# A minibinder on the surface of an Rrf2 regulator

The binder covered a largely helical surface of an Rrf2-family transcriptional regulator from Sulfurimonas. Leucines, isoleucines and phenylalanines gave this surface a hydrophobic character, alongside several charged side chains and the accessible backbone of the N-terminal loop.

Target sequence: MAIISTKGAYGLTAIIILAKEDNAKLLQIKDIAAKGDIPQNYLEQILVLLKKSGLVESVRGANGGYKLSRDKNNISVYEVLNSLECCMAQTDNKSNDNMLQAFWEDTQEKVKEIFQLSIKELEEFLEKDSKNITYHI

Starting binder, 75 residues: HNNEDAGLAILIQFKLEIAIVRKLVPDKKLREKIAEFLFKERKKMLEEKPNLSPEIKERIEKRMQKELEEVKNEN

Co-folded model of the target and the binder:
């Protein structure tokens, strides 16, 4: 079951990296790619879609780069994944089983509800403190 | 360590998938089976990443193990 695609995960990663920069400073694509370990050519495609959807801005020139278009409290996980046109639970199963079809449709609606959290909330959910597990390792 | 965002994509994917499973799958045994399957799949993806150091891979795996343990400890 593929609930979140690699493309979706990369998109959310790029958004989190931009959200973590001091006061929405501009980051060049090479820096975003290096920080998130994202293939740069793939990140280029992702950033085009995020820009088209109004989630990121780009600035040209030697001191240019990318930043979020809106405050991270005002961007939802759902918006990011929806802008990438693919990346929530695949329903490519053209099943002849009506109960399986109904399960997937119900699951998609519930997943959409879960994804209403903001990017700020996602940062918090990603847990600032995995140190408690690795404290003495 | 040096780059706290390295491996973040796999960690995001796993943590969100586990959150979904915890909310949407009420049966404890099924929830644990799905979580274990997802852990194995994401661990395989992590092991196949060519640009992550062994130290980063180990750190991400431990964070994923924590998420799996939380599913197993849930009633």
């Amino acid at each position: 079951m593929a609930i979140i695609s690699t493309k979706g995960a990369y998109g959310l990663t790029a958004i989190i990296i931009l959200a973590k920069e001091d006061n929405a400073k501009l980051l060049q694509i090479k820096d975003i790619a290096a920080k998130g370990d994202i293939p740069q050519n793939y990140l280029e495609q992702i950033l085009v879609l995020l820009k088209k959807s109004g989630l990121v801005e780009s600035v040209r020139g030697a001191n240019g780069g990318y930043k979020l278009s809106r405050d991270k409290n005002n961007i939802s996980v759902y918006e990011v994944l929806n802008s990438l046109e693919c990346c929530m639970a695949q329903t490519d199963n053209k099943s002849n089983d009506n109960m399986l079809q109904a399960f997937w449709e119900d699951t998609q609606e519930k997943v959409k509800e879960i994804f209403q959290l903001s990017i700020k909330e996602l940062e918090e959910f990603l847990e600032k403190d995995s140190k408690n597990i690795t404290y003495h390792i | 360590h040096n780059n706290e965002d390295a491996g973040l994509a796999i960690l995001i994917q796993f943590k969100l998938e586990i959150a979904i499973v915890r909310k949407l799958v009420p049966d404890k045994k099924l929830r644990e089976k799905i979580a274990e399957f997802l852990f194995k799949e994401r661990k395989k993806m992590l092991e196949e990443k060519p640009n992550l150091s062994p130290e980063i891979k180990e750190r991400i795996e431990k964070r994923m193990q924590k998420e799996l343990e939380e599913v197993k400890n849930e009633n």

Binder helix 1 supplied most of the interface, running from L8, against target T13 and I16, to L24, against target K110 and I114. The preceding loop met target I17, K20 and K35.

All structures were computer models, and effects on binding were predicted from them rather than measured. Each step introduced mutations into the baseline, the best binder up to that point.

## 1. K66V

K66V was predicted to be neutral, and the baseline stood. In helix 3, the lysine had only grazed target D129, and valine found no lasting partner. Apparently little depended on this contact.

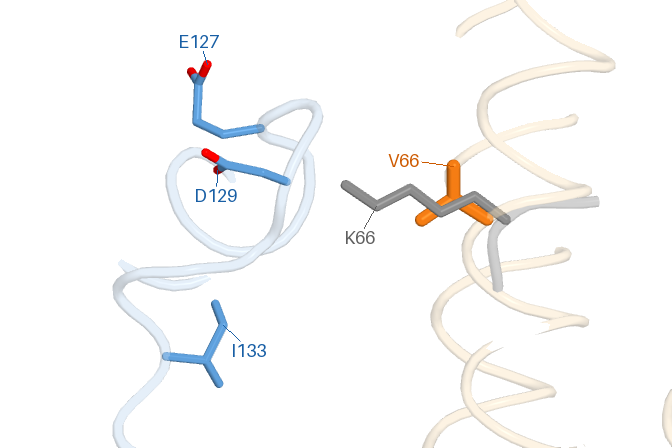
K66V near target E127, D129 and I133, with the old side chain gray, the new one orange and target residues blue. Only one of the repeated predictions is pictured each time, with dashes for its possible hydrogen bonds; the text goes by what most predictions agree on, which may be fewer bonds.

## 2. L8W+A9H

L8W+A9H scored below the baseline and was dropped. In helix 1, L8 had rested against target T13 and I16, and binder A9 against target A9 and Y10, with a backbone hydrogen bond to target T13. The variant could not be placed reliably. Two larger side chains may have crowded the interface, but neither was tested alone.

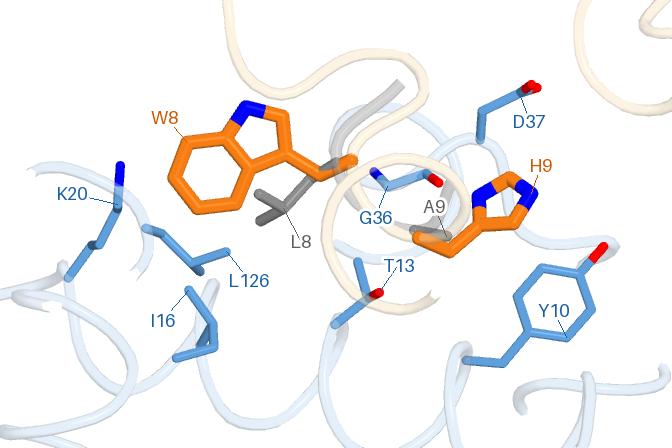
L8W+A9H with target Y10, T13 and I16.

## 3. I12Y+N51W

I12Y+N51W was predicted to diminish binding and was not kept. Helix 1 residue I12 had contacted target L12, T13 and L126; tyrosine exchanged L12 for I16 and hydrogen-bonded to target E127. In a loop, W51 turned a marginal contact with target D37 into packing and a hydrogen bond. However, binder D5 lost target I17 and K20, and binder A6 lost its backbone bond to target K35, perhaps outweighing the gains.

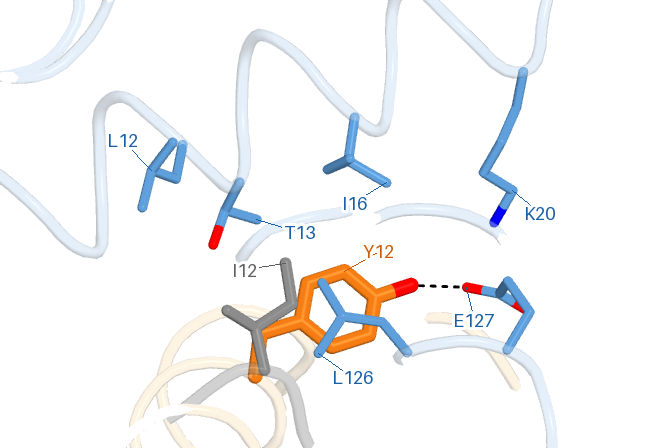
I12Y with target L12, T13, I16, L126 and E127.

## 4. K15Q+L24G

The K15Q+L24G variant was expected to be a weaker binder and was set aside. Both mutations trimmed helix 1 contacts: glutamine kept target F125 but lost L126, while glycine gave up leucine's packing against target K110 and I114. A new hydrogen bond from binder R22 to target Y135 apparently did not compensate.

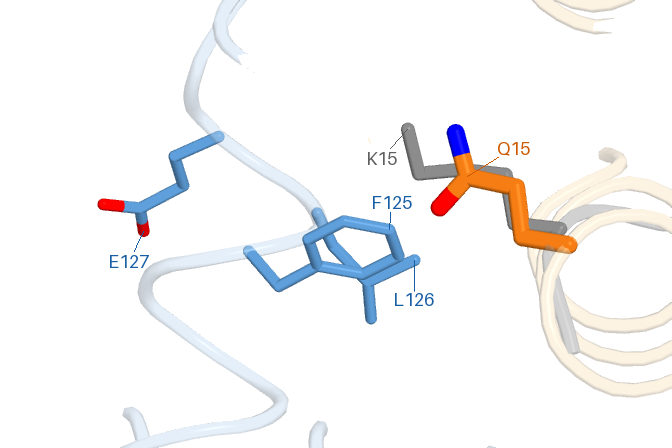
K15Q beside target F125, L126 and E127.

## 5. I12W+E17I

I12W+E17I scored far below the baseline and was discarded. Binder I12 had sat among target L12, T13 and L126, and E17, further along helix 1, against target I3. No dependable binding arrangement emerged. Tryptophan may have been too bulky, although its effect could not be separated from that of E17I.

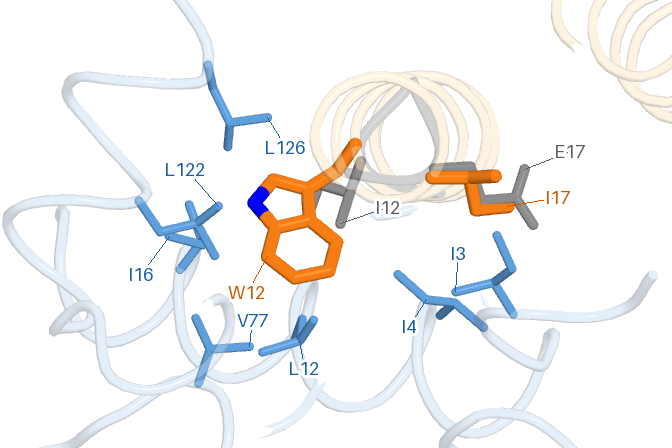
I12W+E17I laid onto the earlier design's pose, with target I3, I4, L12 and L126.

## 6. A19M

A19M was predicted to boost binding and became the baseline. From helix 1, alanine had scarcely reached target F125, whereas methionine lay against both F125 and I114. Its long, flexible, nonpolar side chain probably filled hydrophobic space that a methyl group had left empty.

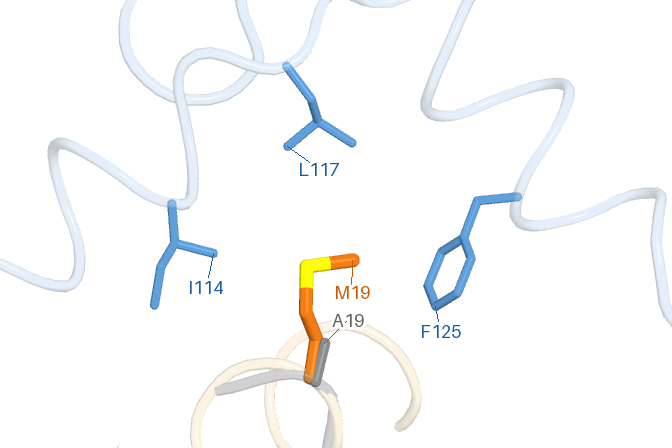
A19M with target I114, L117 and F125.

## 7. R42W

R42W was predicted to be deleterious and was not retained. In helix 2, arginine had brushed target M1, A2 and I4. Tryptophan settled against A2, but binder E17 lost its packing and hydrogen bond with target I4, and binder K49 its bond to the backbone of target D37. The rigid ring may have disturbed the surrounding fit.

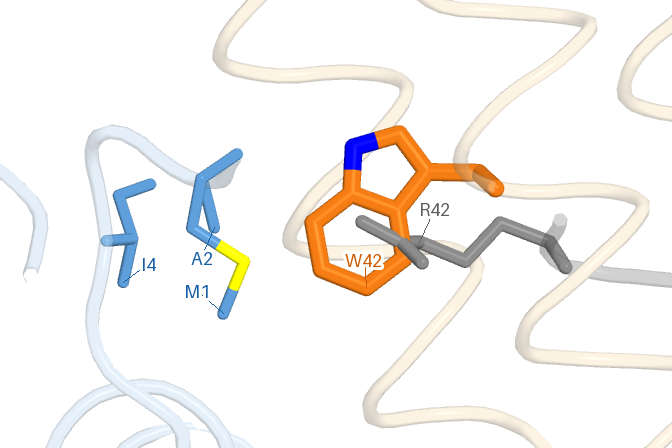
R42W beside target M1, A2 and I4.

## 8. K15R+L24V

With K15R+L24V, the design was predicted to bind worse, so the baseline remained. Arginine preserved lysine's salt bridge to target D129 and hydrogen-bonded to the backbone of target F125, but lost L126. Valine kept target K110 while trading I114 for T107, and binder L16 lost target F115. Even these conservative replacements seemed to sacrifice useful hydrophobic contact.

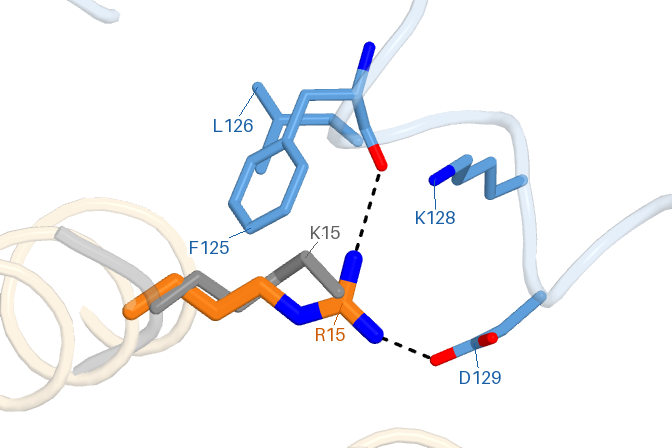
K15R with target F125, L126, K128 and D129.

## 9. Q13W

Q13W was predicted to diminish binding greatly and was dropped. Like glutamine, tryptophan contacted target I4 and A9 and hydrogen-bonded to the I4 backbone; it also reached target A2, S5 and T6. Yet binder D5, L8 and A9 lost their packing against target I17, I16 and A9, respectively. The large ring plausibly displaced the beginning of helix 1.

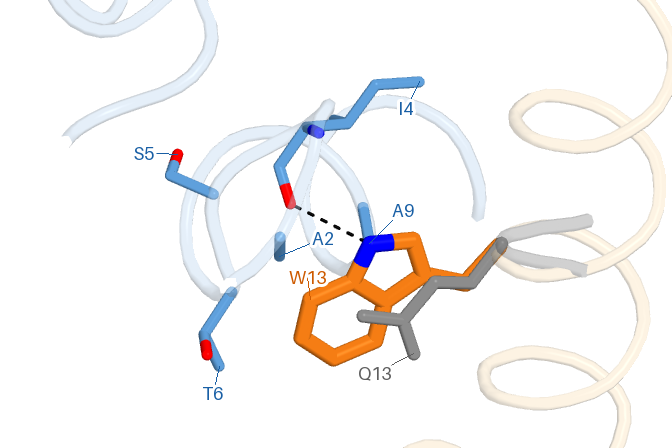
Q13W among target A2, I4, S5, T6 and A9.

## 10. D5F

D5F scored above the baseline and was carried forward with A19M. In the N-terminal loop, aspartate had touched target I17 and formed a salt bridge with target K20. Phenylalanine lay against target I17, K20 and K35 and made a backbone-to-backbone hydrogen bond with K35. Lysines have long hydrocarbon stems, and covering them may have been worth more than the charge pair.

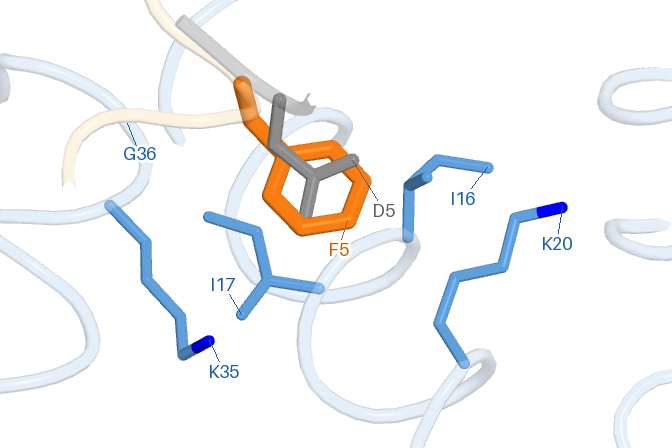
D5F with target I17, K20 and K35.

## 11. F5P+L30Y

F5P+L30Y was expected to give a weaker binder and was not adopted. Proline retained target I17 and K35 but lost the K20 contact and the backbone bond to K35, consistent with its small ring and constrained backbone. Position 30, in helix 2, lost only a faint contact with target M99, making proline the likelier, though unproven, cause.

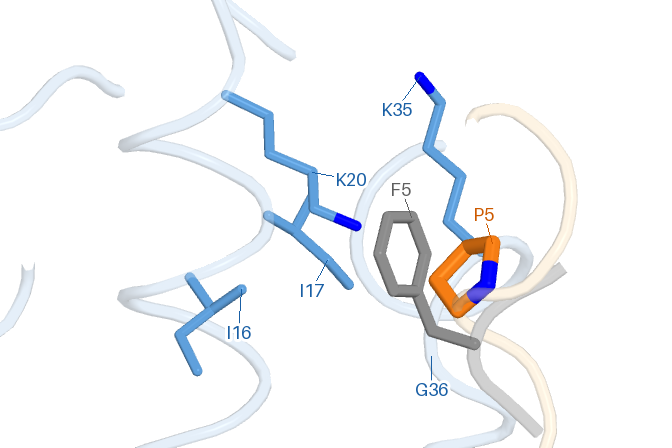
F5P near target I17, K20 and K35.

## 12. F5I+R42W

F5I+R42W was predicted to be strongly deleterious and was rejected. Isoleucine, like proline, lost target K20 and the backbone bond to target K35; binder A6 lost its K35 bond too. Position 42 remained at the fringe of target A2, while binder E17 and K49 again lost interactions. Since R42W alone had scored below an earlier baseline, both mutations may have contributed.

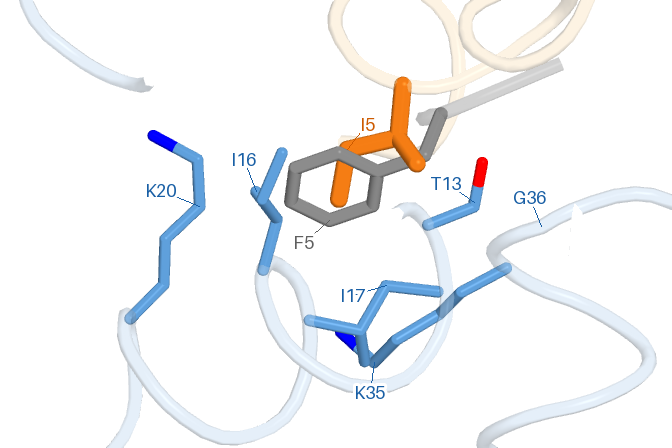
F5I with target I17, K20, K35 and G36.

## 13. E4R+F5W

E4R+F5W scored about level with the baseline, which was retained. Reversing the charge at loop position 4 removed a salt bridge to target K35. Tryptophan covered target I17, K20 and K35 and added I16, but binder residues 5, 6 and 9 lost backbone hydrogen bonds to the target. Broader packing may have offset the polar losses.

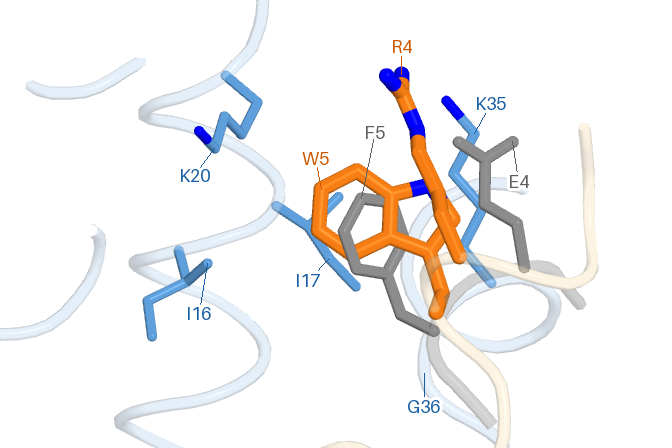
E4R+F5W with target I16, I17, K20 and K35.

## 14. N2S

N2S left predicted binding essentially unchanged and was not carried forward. Asparagine's backbone had hydrogen-bonded to that of target K35, which serine merely skimmed. So near the binder's terminus, this bond probably contributed little.

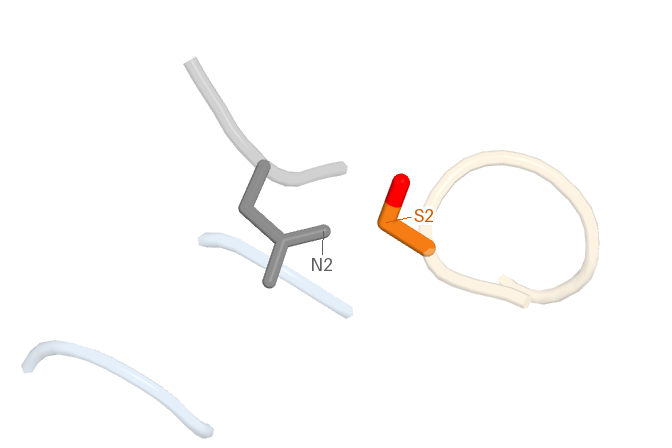
N2S, with the old binder laid onto the new pose and no target residue close enough to draw.

## 15. L16Q

The L16Q variant was predicted to bind far worse and was discarded. Midway along helix 1, leucine had nestled against target I4 and F115. Glutamine kept I4 but exchanged F115 for L122, and binder E17 lost its packing against target I4. The likely penalty was burying a polar amide among nonpolar groups unable to replace its hydrogen bonds to water.

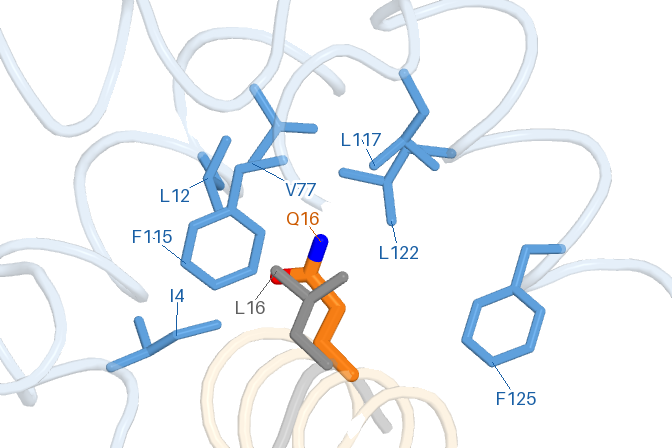
L16Q among target I4, V77, F115 and L122.

## 16. E4D+M45L

E4D+M45L scored below the baseline and was set aside. Aspartate, one methylene shorter than glutamate, lost the salt bridge to target K35 and touched target Y135 instead. In helix 2, leucine lost methionine's slight contact with target T6, while binder K49 lost its bond to the backbone of target D37. The contacts did not establish which mutation mattered.

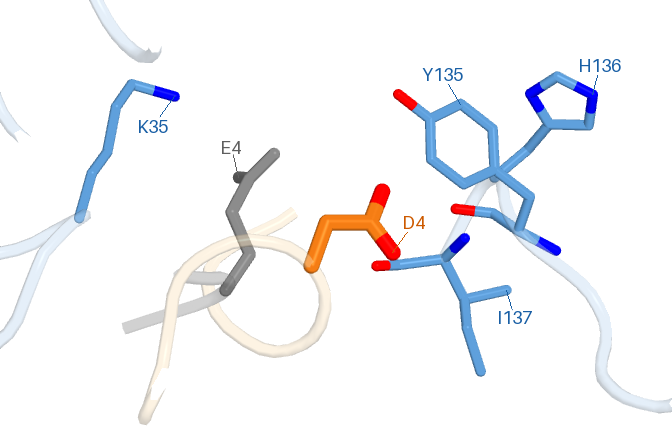
E4D with target K35 and Y135.

## 17. F5Y+K15L

F5Y+K15L was predicted to be beneficial and became the baseline. Tyrosine preserved phenylalanine's packing and backbone bond. Leucine kept target F125 and L126 while surrendering lysine's salt bridge to target D129. Binder L16 also gained target V77, and binder E67 no longer sat near the like-charged D129. A nonpolar residue 15 plausibly suited its neighbours, but neither mutation was isolated.

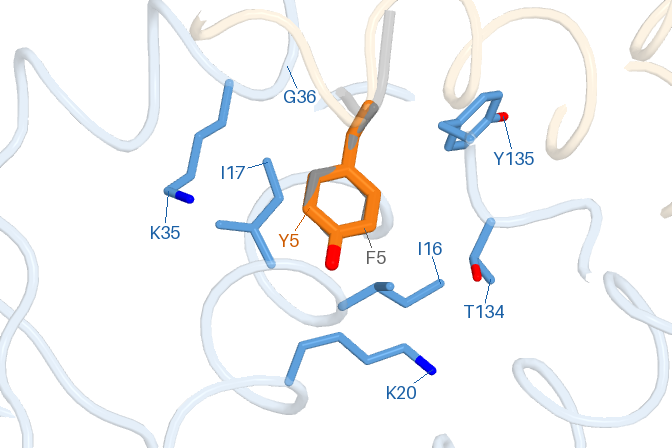
F5Y with target I17, K20, K35 and Y135.

## The resulting design

The best design carried D5Y+K15L+A19M and scored far above the starting binder, with a confidently predicted interface.

Final sequence: HNNEYAGLAILIQFLLEIMIVRKLVPDKKLREKIAEFLFKERKKMLEEKPNLSPEIKERIEKRMQKELEEVKNEN

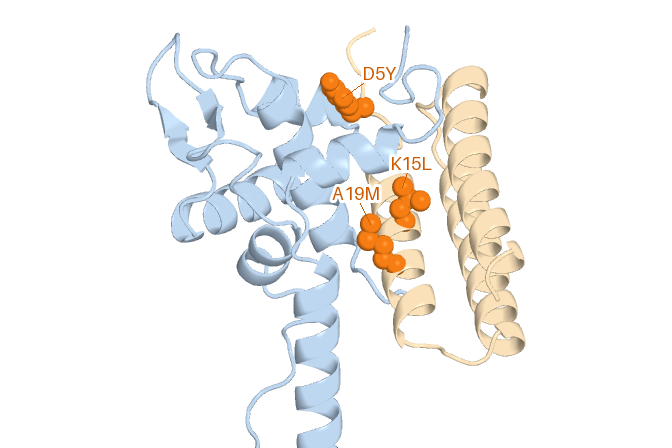
The whole final complex, with the target pale blue, the binder pale orange and the D5Y, K15L and A19M side chains as orange spheres.

## What this surface favored

The predictions favored a nonpolar face on binder helix 1, especially leucine at 16 against target I4 and F115 and methionine at 19 against target F125. Leucines at 8, 15 and 24, alanine at 9 and isoleucine at 12 completed that face, although evidence for these came only from paired mutations. At loop position 5, they favored an aromatic ring spanning target I17, K20 and K35. Binder Q13 and E17 supplied hydrogen bonds to the target's N-terminal backbone.

The predictions disfavored polar glutamine at 16 and tryptophan at 13 or 42. Less conclusively, they disfavored bulky rings at 8, 9 or 12 and shorter residues at 24. Added bulk appeared most useful where it reached uncovered nonpolar surface without dislodging the rest of the interface.